Antibody variants against the Ada DNA repair metal-binding domain

The target is a bacterial Ada DNA repair metal-binding domain-containing protein, with this sequence: MIYHHSNLNEKEVRTLIRKGEIILAGHKRLKIYGTLKCTSGKRMKKENRVFFNSENEAQKLGFRPCGHCMRVAYKEWKDGFVHQSNKP

The starting antibody Fv, numbered sequentially along each chain, is: VH: EVKLLESGPGLVAPSESLSITCTISGFSLSLYEISWIRQPPGKGLEWLGVIDIEGQTFFNSLFKSRLSITRDNSKSQVFLEMDSLQTDDTAMYYCAKGLDEGSIEYWGQGTSVTVSS VL: EIVMTQSPKFMSTSIGDRVNITCKATQNVEEYVTWYQQKPGQSPQALIFLADDRYTGVPARFTGSGSGTDFTLTINNVKSEDLADYFCLQEYDEIDTFGSGTKLEIK

Folding the sequences together gives this model.
């Protein structure tokens, strides 16, 4: 389930994080997701920020991992390794 | 391949304005921020400012009153404007791109600007 | 605005030595420090991001450490090609700030 930051107040965001409903953040226009503390989105407007409950959910919605805070996942995404179903 | 190329006037008279163009290829300005950095001869790096994917700008407080950054996504160009140049504004000027929003990884080769009469 | 104080300003070392370069921030910047190398006549090249993560292709003899306000770039087994200026950059807030720089010379 995708959450839009613009629809949530600060208390709601903290509650969802505490419940484990939000573990990742993303930029809805750039289609990049990262950890909740990633600094790469420090200038991101609230209207562009979304939240995810899993990496799998973010990837299914077409988001790629951040190249800094999710370096391992980014390298796998870039190389296509994660999405290869059988052999090339 | 990611490339950034700065193009500027080379020589500027004191009190005049500077205009530098950063021409990019290998990525889209709609997806990545462009930062501007300068380096006076024999000195360190000075972060000047950034234009983000939404066109918002953020500037070093020391230069904020003299700086403007704009872009033209259709031409793949970002523009740095600086007013009221003095001799201590003589420097190598760089534009740079990060891997993701807010990071600085890929640098242009820089363009030299000399402020002299 | 966050000030990054870098030391030493100059360092002269020998091939094979171990070198430490430090940056201190005026406030907590967590892990959001990037280190750059600038060889003579060249643009800066990124070495380390998030305080301790090497960029692809950076030799393992370069290591970063620290968090909060104190950060260190360590160069083990210095080689002649390590002759360069080194800079830290904080990327914690909306305004990025470079450290003052360290000139590394090889004896």
């Amino acid at each position: 389930m995708i959450y839009h930051h613009s629809n949530l107040n600060e208390k709601e965001v903290r509650t969802l994080i505490r419940k484990g409903e939000i573990i990742l953040a993303g930029h809805k226009r750039l289609k990049i997701y990262g950890t909740l503390k990633c600094t790469s989105g420090k200038r991101m407007k609230k209207e562009n920020r979304v939240f995810f409950n899993s990496e799998n959910e973010a990837q299914k919605l077409g988001f790629r991992p951040c190249g800094h805070c999710m370096r391992v996942a980014y390298k796998e995404w870039k190389d296509g390794f994660v999405h290869q179903s059988n052999k090339p | 391949e990611v490339k950034l190329l700065e193009s500027g006037p080379g020589l500027v008279a004191p009190s005049e304005s500077l205009s530098i163009t950063c021409t990019i290829s290998g990525f889209s300005l709609s997806l990545y921020e462009i930062s501007w950095i300068r380096q006076p001869p024999g000195k360190g790096l000075e972060w000047l400012g950034v234009i983000d994917i939404e066109g918002q700008t953020f500037f070093n407080s020391l230069f904020k009153s003299r700086l403007s950054i704009t872009r033209d996504n259709s031409k793949s160009q970002v523009f740095l404007e600086m007013d009221s140049l003095q001799t201590d504004d003589t420097a190598m000027y760089y534009c740079a791109k990060g891997l993701d929003e807010g990071s600085i990884e890929y640098w242009g080769q820089g363009t030299s600007v000399t402020v002299s009469s | 605005e966050i000030v990054m104080t870098q030391s030493p300003k100059f360092m002269s070392t020998s091939i094979g030595d171990r070198v430490n370069i430090t940056c201190k921030a005026t406030q907590n910047v967590e892990e959001y420090v990037t280190w750059y190398q600038q060889k003579p006549g060249q643009s800066p090249q990124a070495l380390i991001f998030l305080a301790d993560d090497r960029y692809t292709g950076v030799p393992a003899r370069f290591t970063g450490s620290g968090s909060g306000t104190d950060f260190t770039l360590t160069i083990n087994n210095v080689k002649s090609e390590d002759l360069a200026d080194y800079f830290c950059l904080q990327e914690y807030d909306e305004i990025d700030t470079f450290g003052s720089g360290t000139k590394l010379e090889i004896k």

All structures and binding effects here are computed rather than measured, and they may be mistaken.

VL L50, in CDR-L2, rests against target H68. Which way does predicted affinity move with L50F? It stays about level, so the parent stands. The phenylalanine lies against the same histidine and finds no new partner for its larger ring.

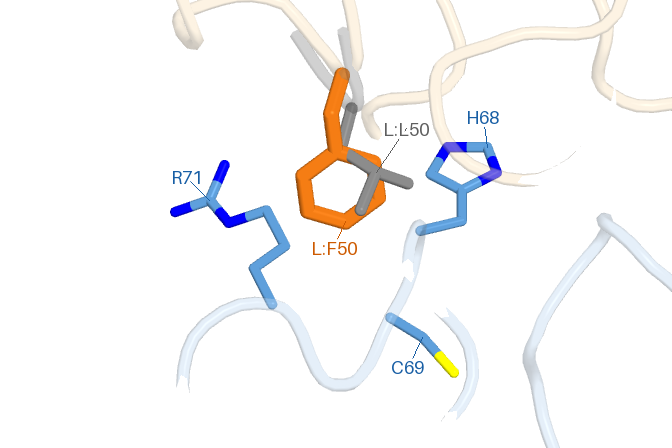
VL L50F near target H68, C69 and R71, with the old side chain gray, the new one orange and target residues blue. Only one of the repeated predictions is pictured each time, with dashes for its possible hydrogen bonds; the text goes by what most predictions agree on, which may be fewer bonds.

VH E54, in CDR-H2, forms a salt bridge with target R29 and also meets K45 and N48, while VL D53, in CDR-L2, pairs with target R71. Do VH E54D and VL D53E together improve predicted binding? No, they are roughly neutral, and neither is kept. Both acids retain their partners, and VL E53 also reaches target K75. With the charges unchanged, these lengths seem about equally acceptable.

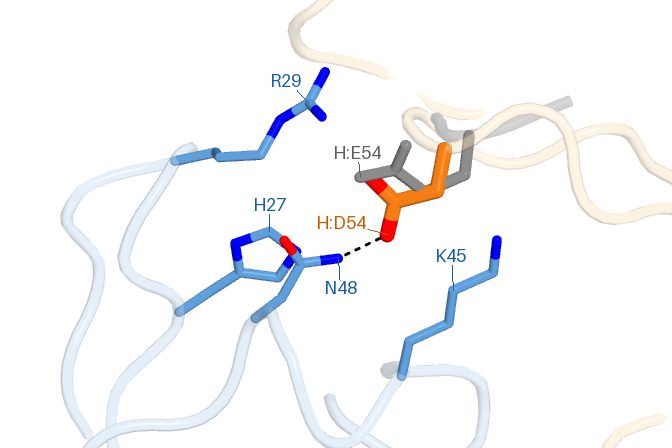
VH E54D with target H27, R29, K45 and N48.

VH E101, in CDR-H3, only grazes target H27, L30, M44 and their neighbors, and VL L50 touches target H68. Would VH E101F with VL L50F hurt the binder's grip? No, it is predicted to improve, and this variant becomes the parent. VH F101 nestles among target H27, I32, C38, T39, M44 and C66, while VL F50 adds target C38 and C69. This partly nonpolar pocket probably suits a ring better than a charge. L50F alone was neutral, which points to E101F, though the rings may cooperate.

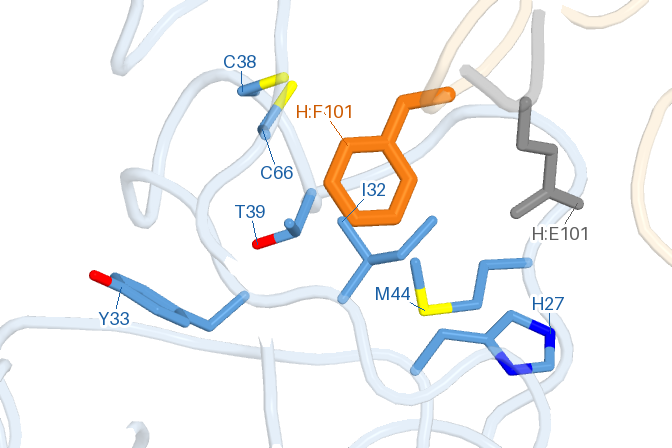
VH E101F with target H27, I32, Y33, C38, T39, M44 and C66.

VH D100, in CDR-H3, makes a salt bridge with target R64, hydrogen-bonds to the G67 backbone and touches I32 and C66. Does D100N help or harm? It harms predicted binding severely and is dropped. No reliable bound structure emerges. Asparagine has nearly the same shape but no charge, so the pairing with target R64 probably anchors the loop.

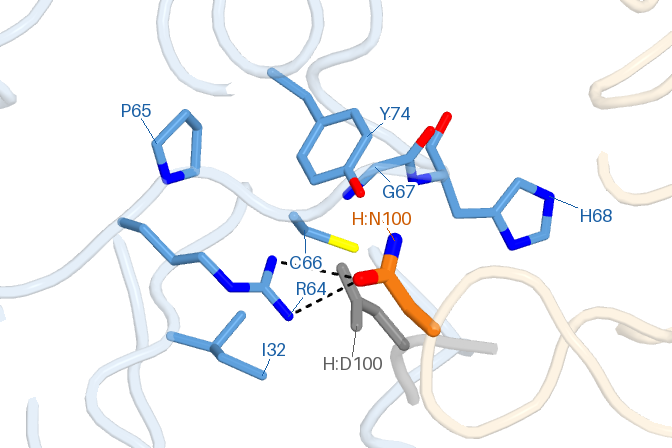
VH D100N with target I32, R64, G67 and nearby residues.

VL D52, in CDR-L2, has no lasting contact with the target. If only variants that bind better are worth making, does D52Q qualify? It does: predicted binding rises, and the replacement joins the parent. The glutamine makes no consistent contact either, so the contacts do not explain the gain.

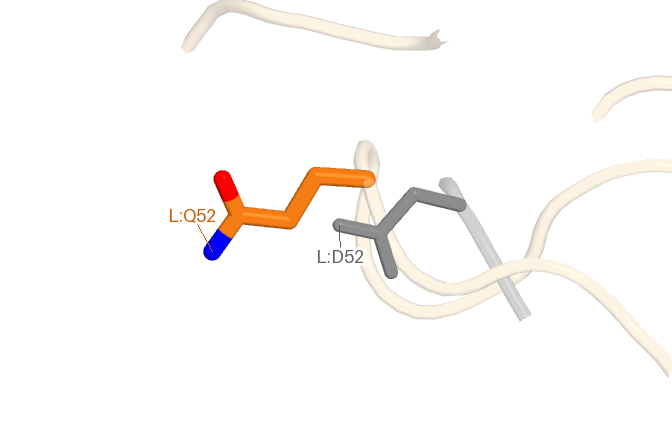
VL D52Q, with no target residue close enough to draw.

VH D100 holds target R64 and G67, and VL F50 lies against target C38, H68 and C69. Where does predicted affinity go with VH D100P and VL F50L? Steeply downward, so the parent stays. The complex cannot be modelled with confidence. Proline removes the charge and constrains the backbone, which fits the D100N result, but the leucine's share cannot be separated.

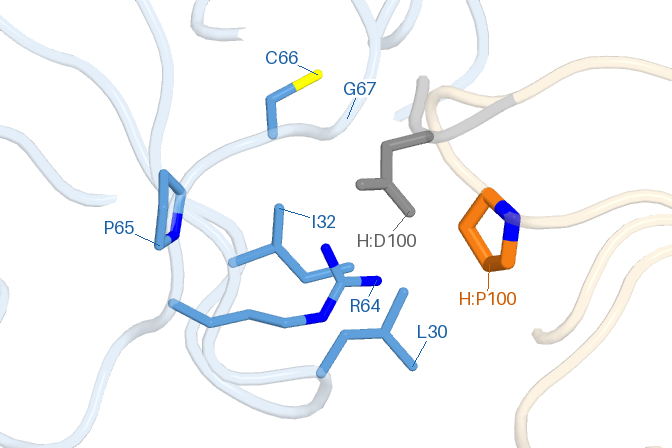
VH D100P with target I32, R64, C66, G67 and their neighbors.

VH F101 fills the pocket lined by target H27, I32, C38, T39, M44 and C66. Does F101L improve binding? No, predicted binding gets worse, and phenylalanine remains. The binder shifts, leaving the leucine against target L30 and S40. CDR-H1 and CDR-H2 gain contacts, but VL loses its hold on target K37 and C38. Being nonpolar is apparently not enough without the ring's size and shape.

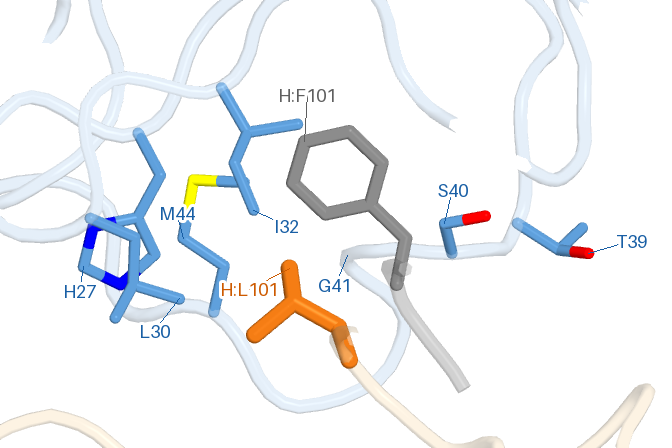
VH F101L with target H27, L30, I32, S40, M44 and nearby residues.

VH S103, in CDR-H3, hydrogen-bonds to target H68, and VL D96, in CDR-L3, forms salt bridges with target K42 and R43. Would VH S103D with VL D96G weaken the grip? Yes, greatly in the prediction, and both are discarded. No dependable binding arrangement is found. Glycine gives up the salt bridges, and the new aspartate may be awkward to bury, so either could be responsible.

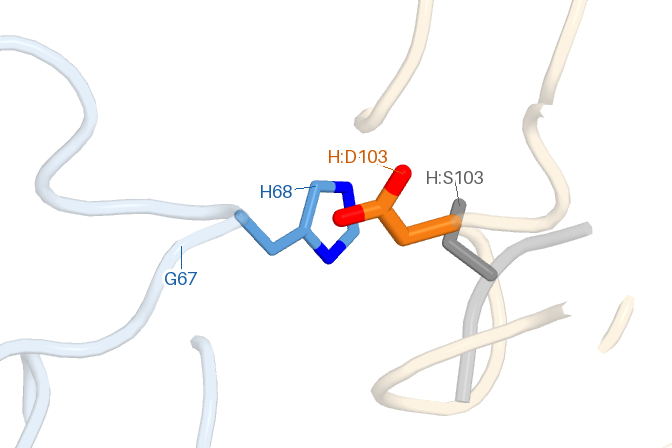
VH S103D laid onto the parent's pose, with target G67 and H68.

VL F49, a framework residue just before CDR-L2, leans on target H68 and R71. Is F49Y a help or a harm? It helps predicted binding and is carried forward. Tyrosine keeps both contacts and adds hydrogen bonds to the target's H68 backbone and to R71. Its hydroxyl probably takes advantage of polar groups already beside the ring.

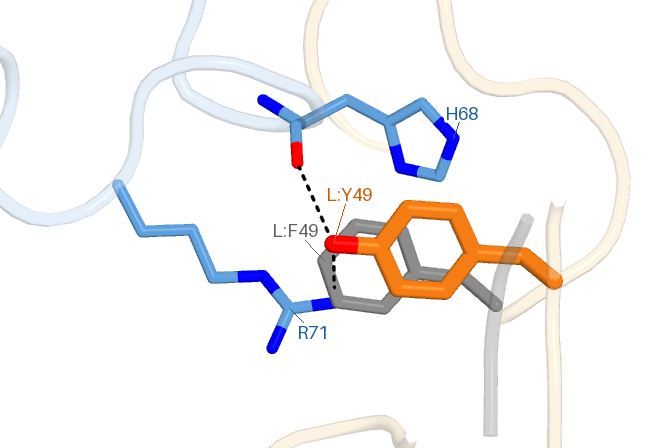
VL F49Y with target H68 and R71.

VH F101 now touches target Y33 as well as the rest of its pocket. With a budget only for improvements, does F101W make the cut? It does not: predicted binding falls sharply, and the parent is unchanged. Tryptophan keeps target H27, I32 and M44 and hydrogen-bonds to the S40 backbone, but loses Y33, C38, T39 and C66. The double ring seems too bulky to sit where phenylalanine does.

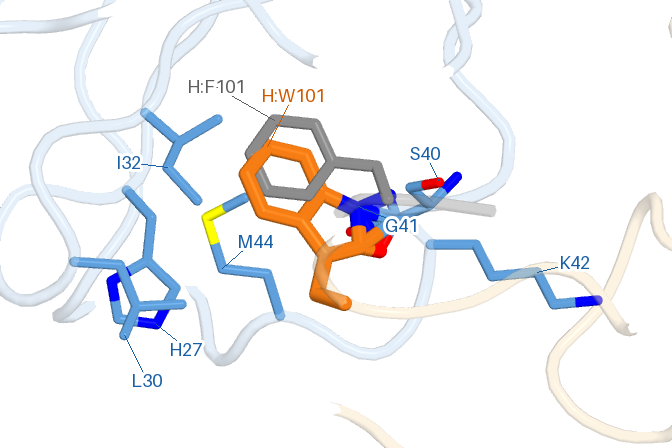
VH F101W with target H27, I32, S40, G41, M44 and their neighbors.

VL I95, in CDR-L3, makes no consistent contact with the target. Which way does I95P move predicted affinity? Far downward, so isoleucine stays. The model finds no convincing complex. Proline may distort the loop that presents VL E94 and D96 to target K42 and R43.

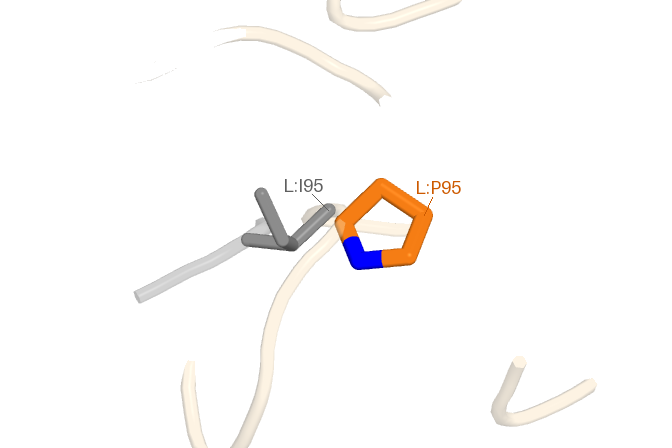
VL I95P laid onto the parent's pose, with no target residue near enough to draw.

In CDR-H2, VH E54 pairs with target R29 and K45 and hydrogen-bonds to N48, while VH F58 lies against target R43. Do E54D and F58Y together improve binding? Yes, in the prediction, and both enter the parent. VH D54 keeps only target R29, VH D52 picks up target K45, and VH Y58 stays on target R43. The acids may share out the basic partners more favorably, but neither replacement is tested alone.

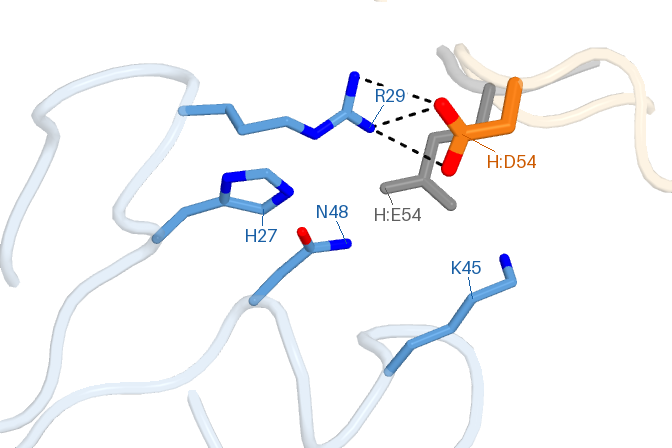
VH E54D with target H27, R29, K45 and N48.

VL Y55, in CDR-L2, rests on target H68, and VL E94, in CDR-L3, lies against target R43 and hydrogen-bonds to it through the backbone. Would Y55L with E94D hurt the grip? Yes, it is expected to weaken greatly, and the pair is rejected. VL D94 preserves both interactions, but VL L55 leaves target H68 and only brushes R71. The lost aromatic contact is a plausible cause, though it is not isolated.

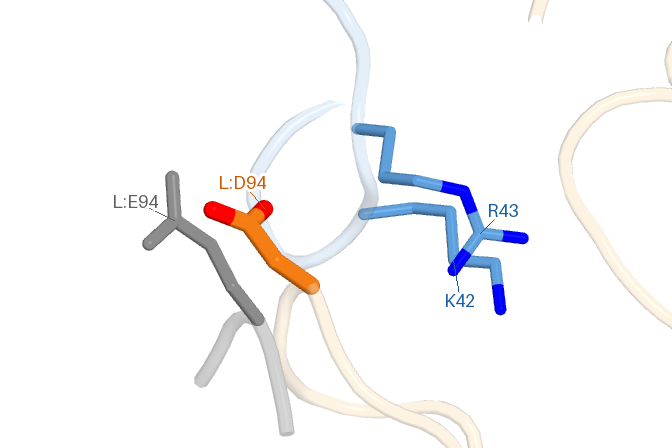
VL E94D with target K42 and R43.

VH L99, in CDR-H3, sits against target G67, and VL E94 against target R43. Do VH L99E and VL E94D together help or harm? They do heavy harm to predicted binding, and neither is retained. VH E99 has no stable partner, and VL D94 keeps only its backbone hydrogen bond. Each gives up a close contact, so both may contribute.

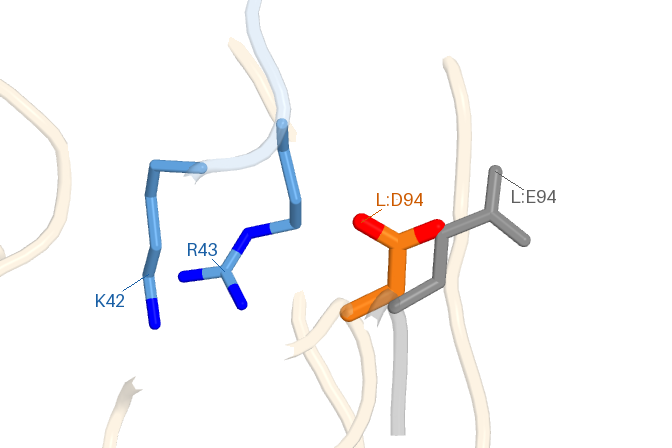
VL E94D beside target K42 and R43.

VH D100 binds target R64 and G67, while VL I95 has no regular target partner. Does VH D100N with VL I95P qualify as an improvement? No, predicted binding drops steeply, and the parent stands. No trustworthy complex is obtained, as with each replacement alone, so neither appears to compensate for the other.

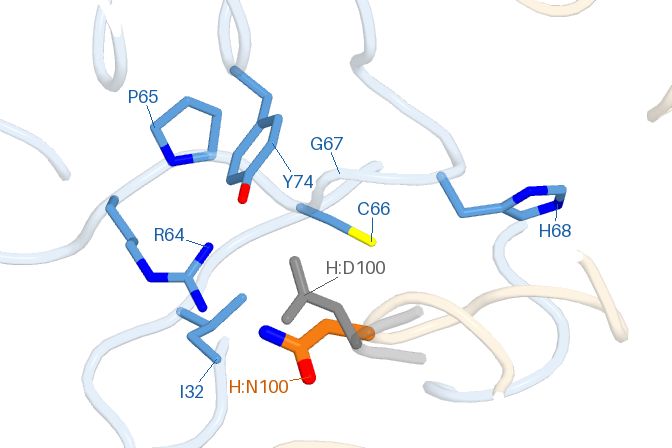
VH D100N with target R64, C66, G67 and surrounding residues.

VH L99 covers target G67. Where does predicted affinity go with L99E alone? Sharply down, so leucine is kept. The glutamate merely skims target H68, and contacts with target K37, R43 and K45 are lost elsewhere. A glycine exposes backbone that a nonpolar side chain can cover, and a charge probably fits poorly there. This replacement could account for the earlier loss when it was paired with VL E94D.

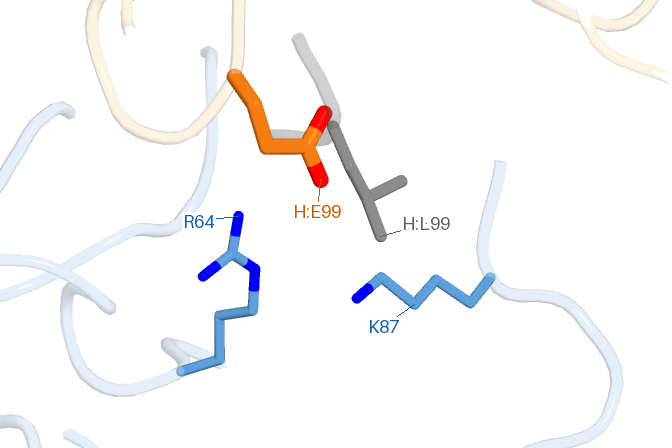
VH L99E, with the parent laid onto the new pose and target R64 and K87 drawn.

VL Y32, in CDR-L1, lies along target K37 and hydrogen-bonds to that residue's backbone and to target S40. Does Y32P improve binding? No, the prediction is worse, and tyrosine stays. Proline makes no lasting contact, probably because it lacks both the reach and the hydroxyl.

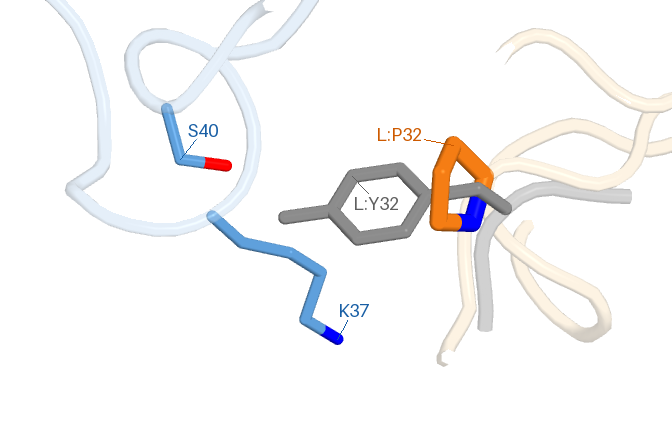
VL Y32P with target K37 and S40.

VH Q56, in CDR-H2, only just reaches target K45, and VH S103, in CDR-H3, now grazes target R43. Would Q56D with S103P hurt the grip? No, it is predicted to strengthen, and both are kept. VH D56 forms a salt bridge with target K45 and VH P103 settles against target H68, although VL Y49 loses its hydrogen bond to that histidine's backbone. Charge pairing and a stiffer loop could each contribute.

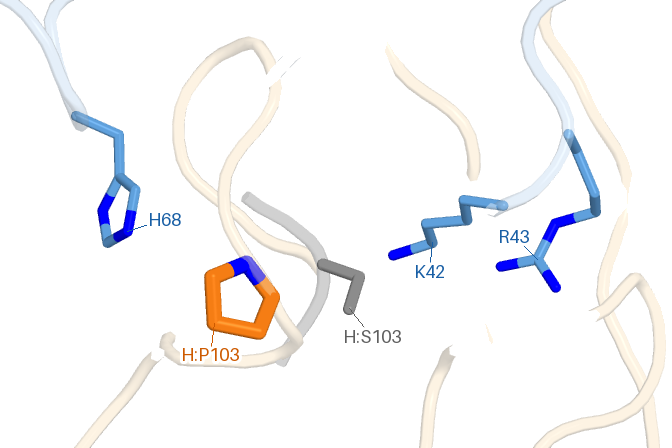
VH S103P with target K42, R43 and H68.

This variant is the best overall, with a confidently modelled interface and predicted binding far better than the starting antibody's. It carries VH E54D, Q56D, F58Y, E101F and S103P, and VL F49Y, L50F and D52Q.

Its sequence is: VH: EVKLLESGPGLVAPSESLSITCTISGFSLSLYEISWIRQPPGKGLEWLGVIDIDGDTYFNSLFKSRLSITRDNSKSQVFLEMDSLQTDDTAMYYCAKGLDFGPIEYWGQGTSVTVSS VL: EIVMTQSPKFMSTSIGDRVNITCKATQNVEEYVTWYQQKPGQSPQALIYFAQDRYTGVPARFTGSGSGTDFTLTINNVKSEDLADYFCLQEYDEIDTFGSGTKLEIK

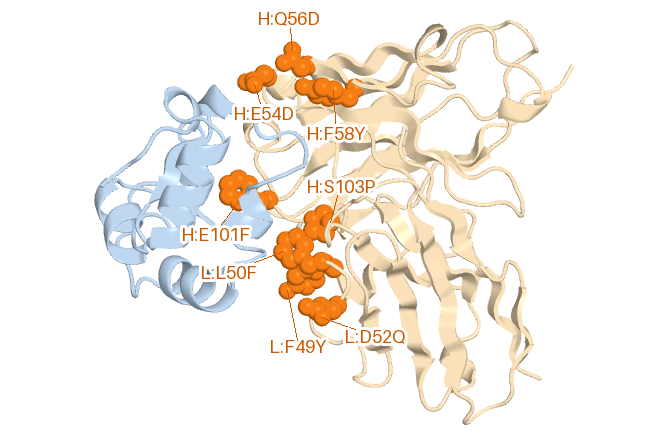
The final complex, with the target pale blue, the binder pale orange and side chains that differ from the start as orange spheres.

Against this target, the predictions favor a nonpolar center surrounded by acids. CDR-H3 supplies the center: leucine at VH 99 over target G67, aspartate at VH 100 for target R64, and phenylalanine at VH 101 in the pocket around target I32, C38, M44 and C66. Around it, acids at VH 52, 54 and 56 meet target R29 and K45, those at VH 33, VL 91 and VL 96 meet target K42 and R43, and VL E31 meets target K37. Rings suit the remaining surface, with VL Y49, VL Y55 and VH P103 on target H68, VL Y32 and F50 by target K37, and VH Y58 on target R43. Glutamine is preferred to aspartate at VL 52, for reasons the contacts leave open.

The predictions argue against adding a negative charge at VH 99, removing the one at VH 100, using leucine or tryptophan at VH 101, and placing proline at VL 32 or VL 95.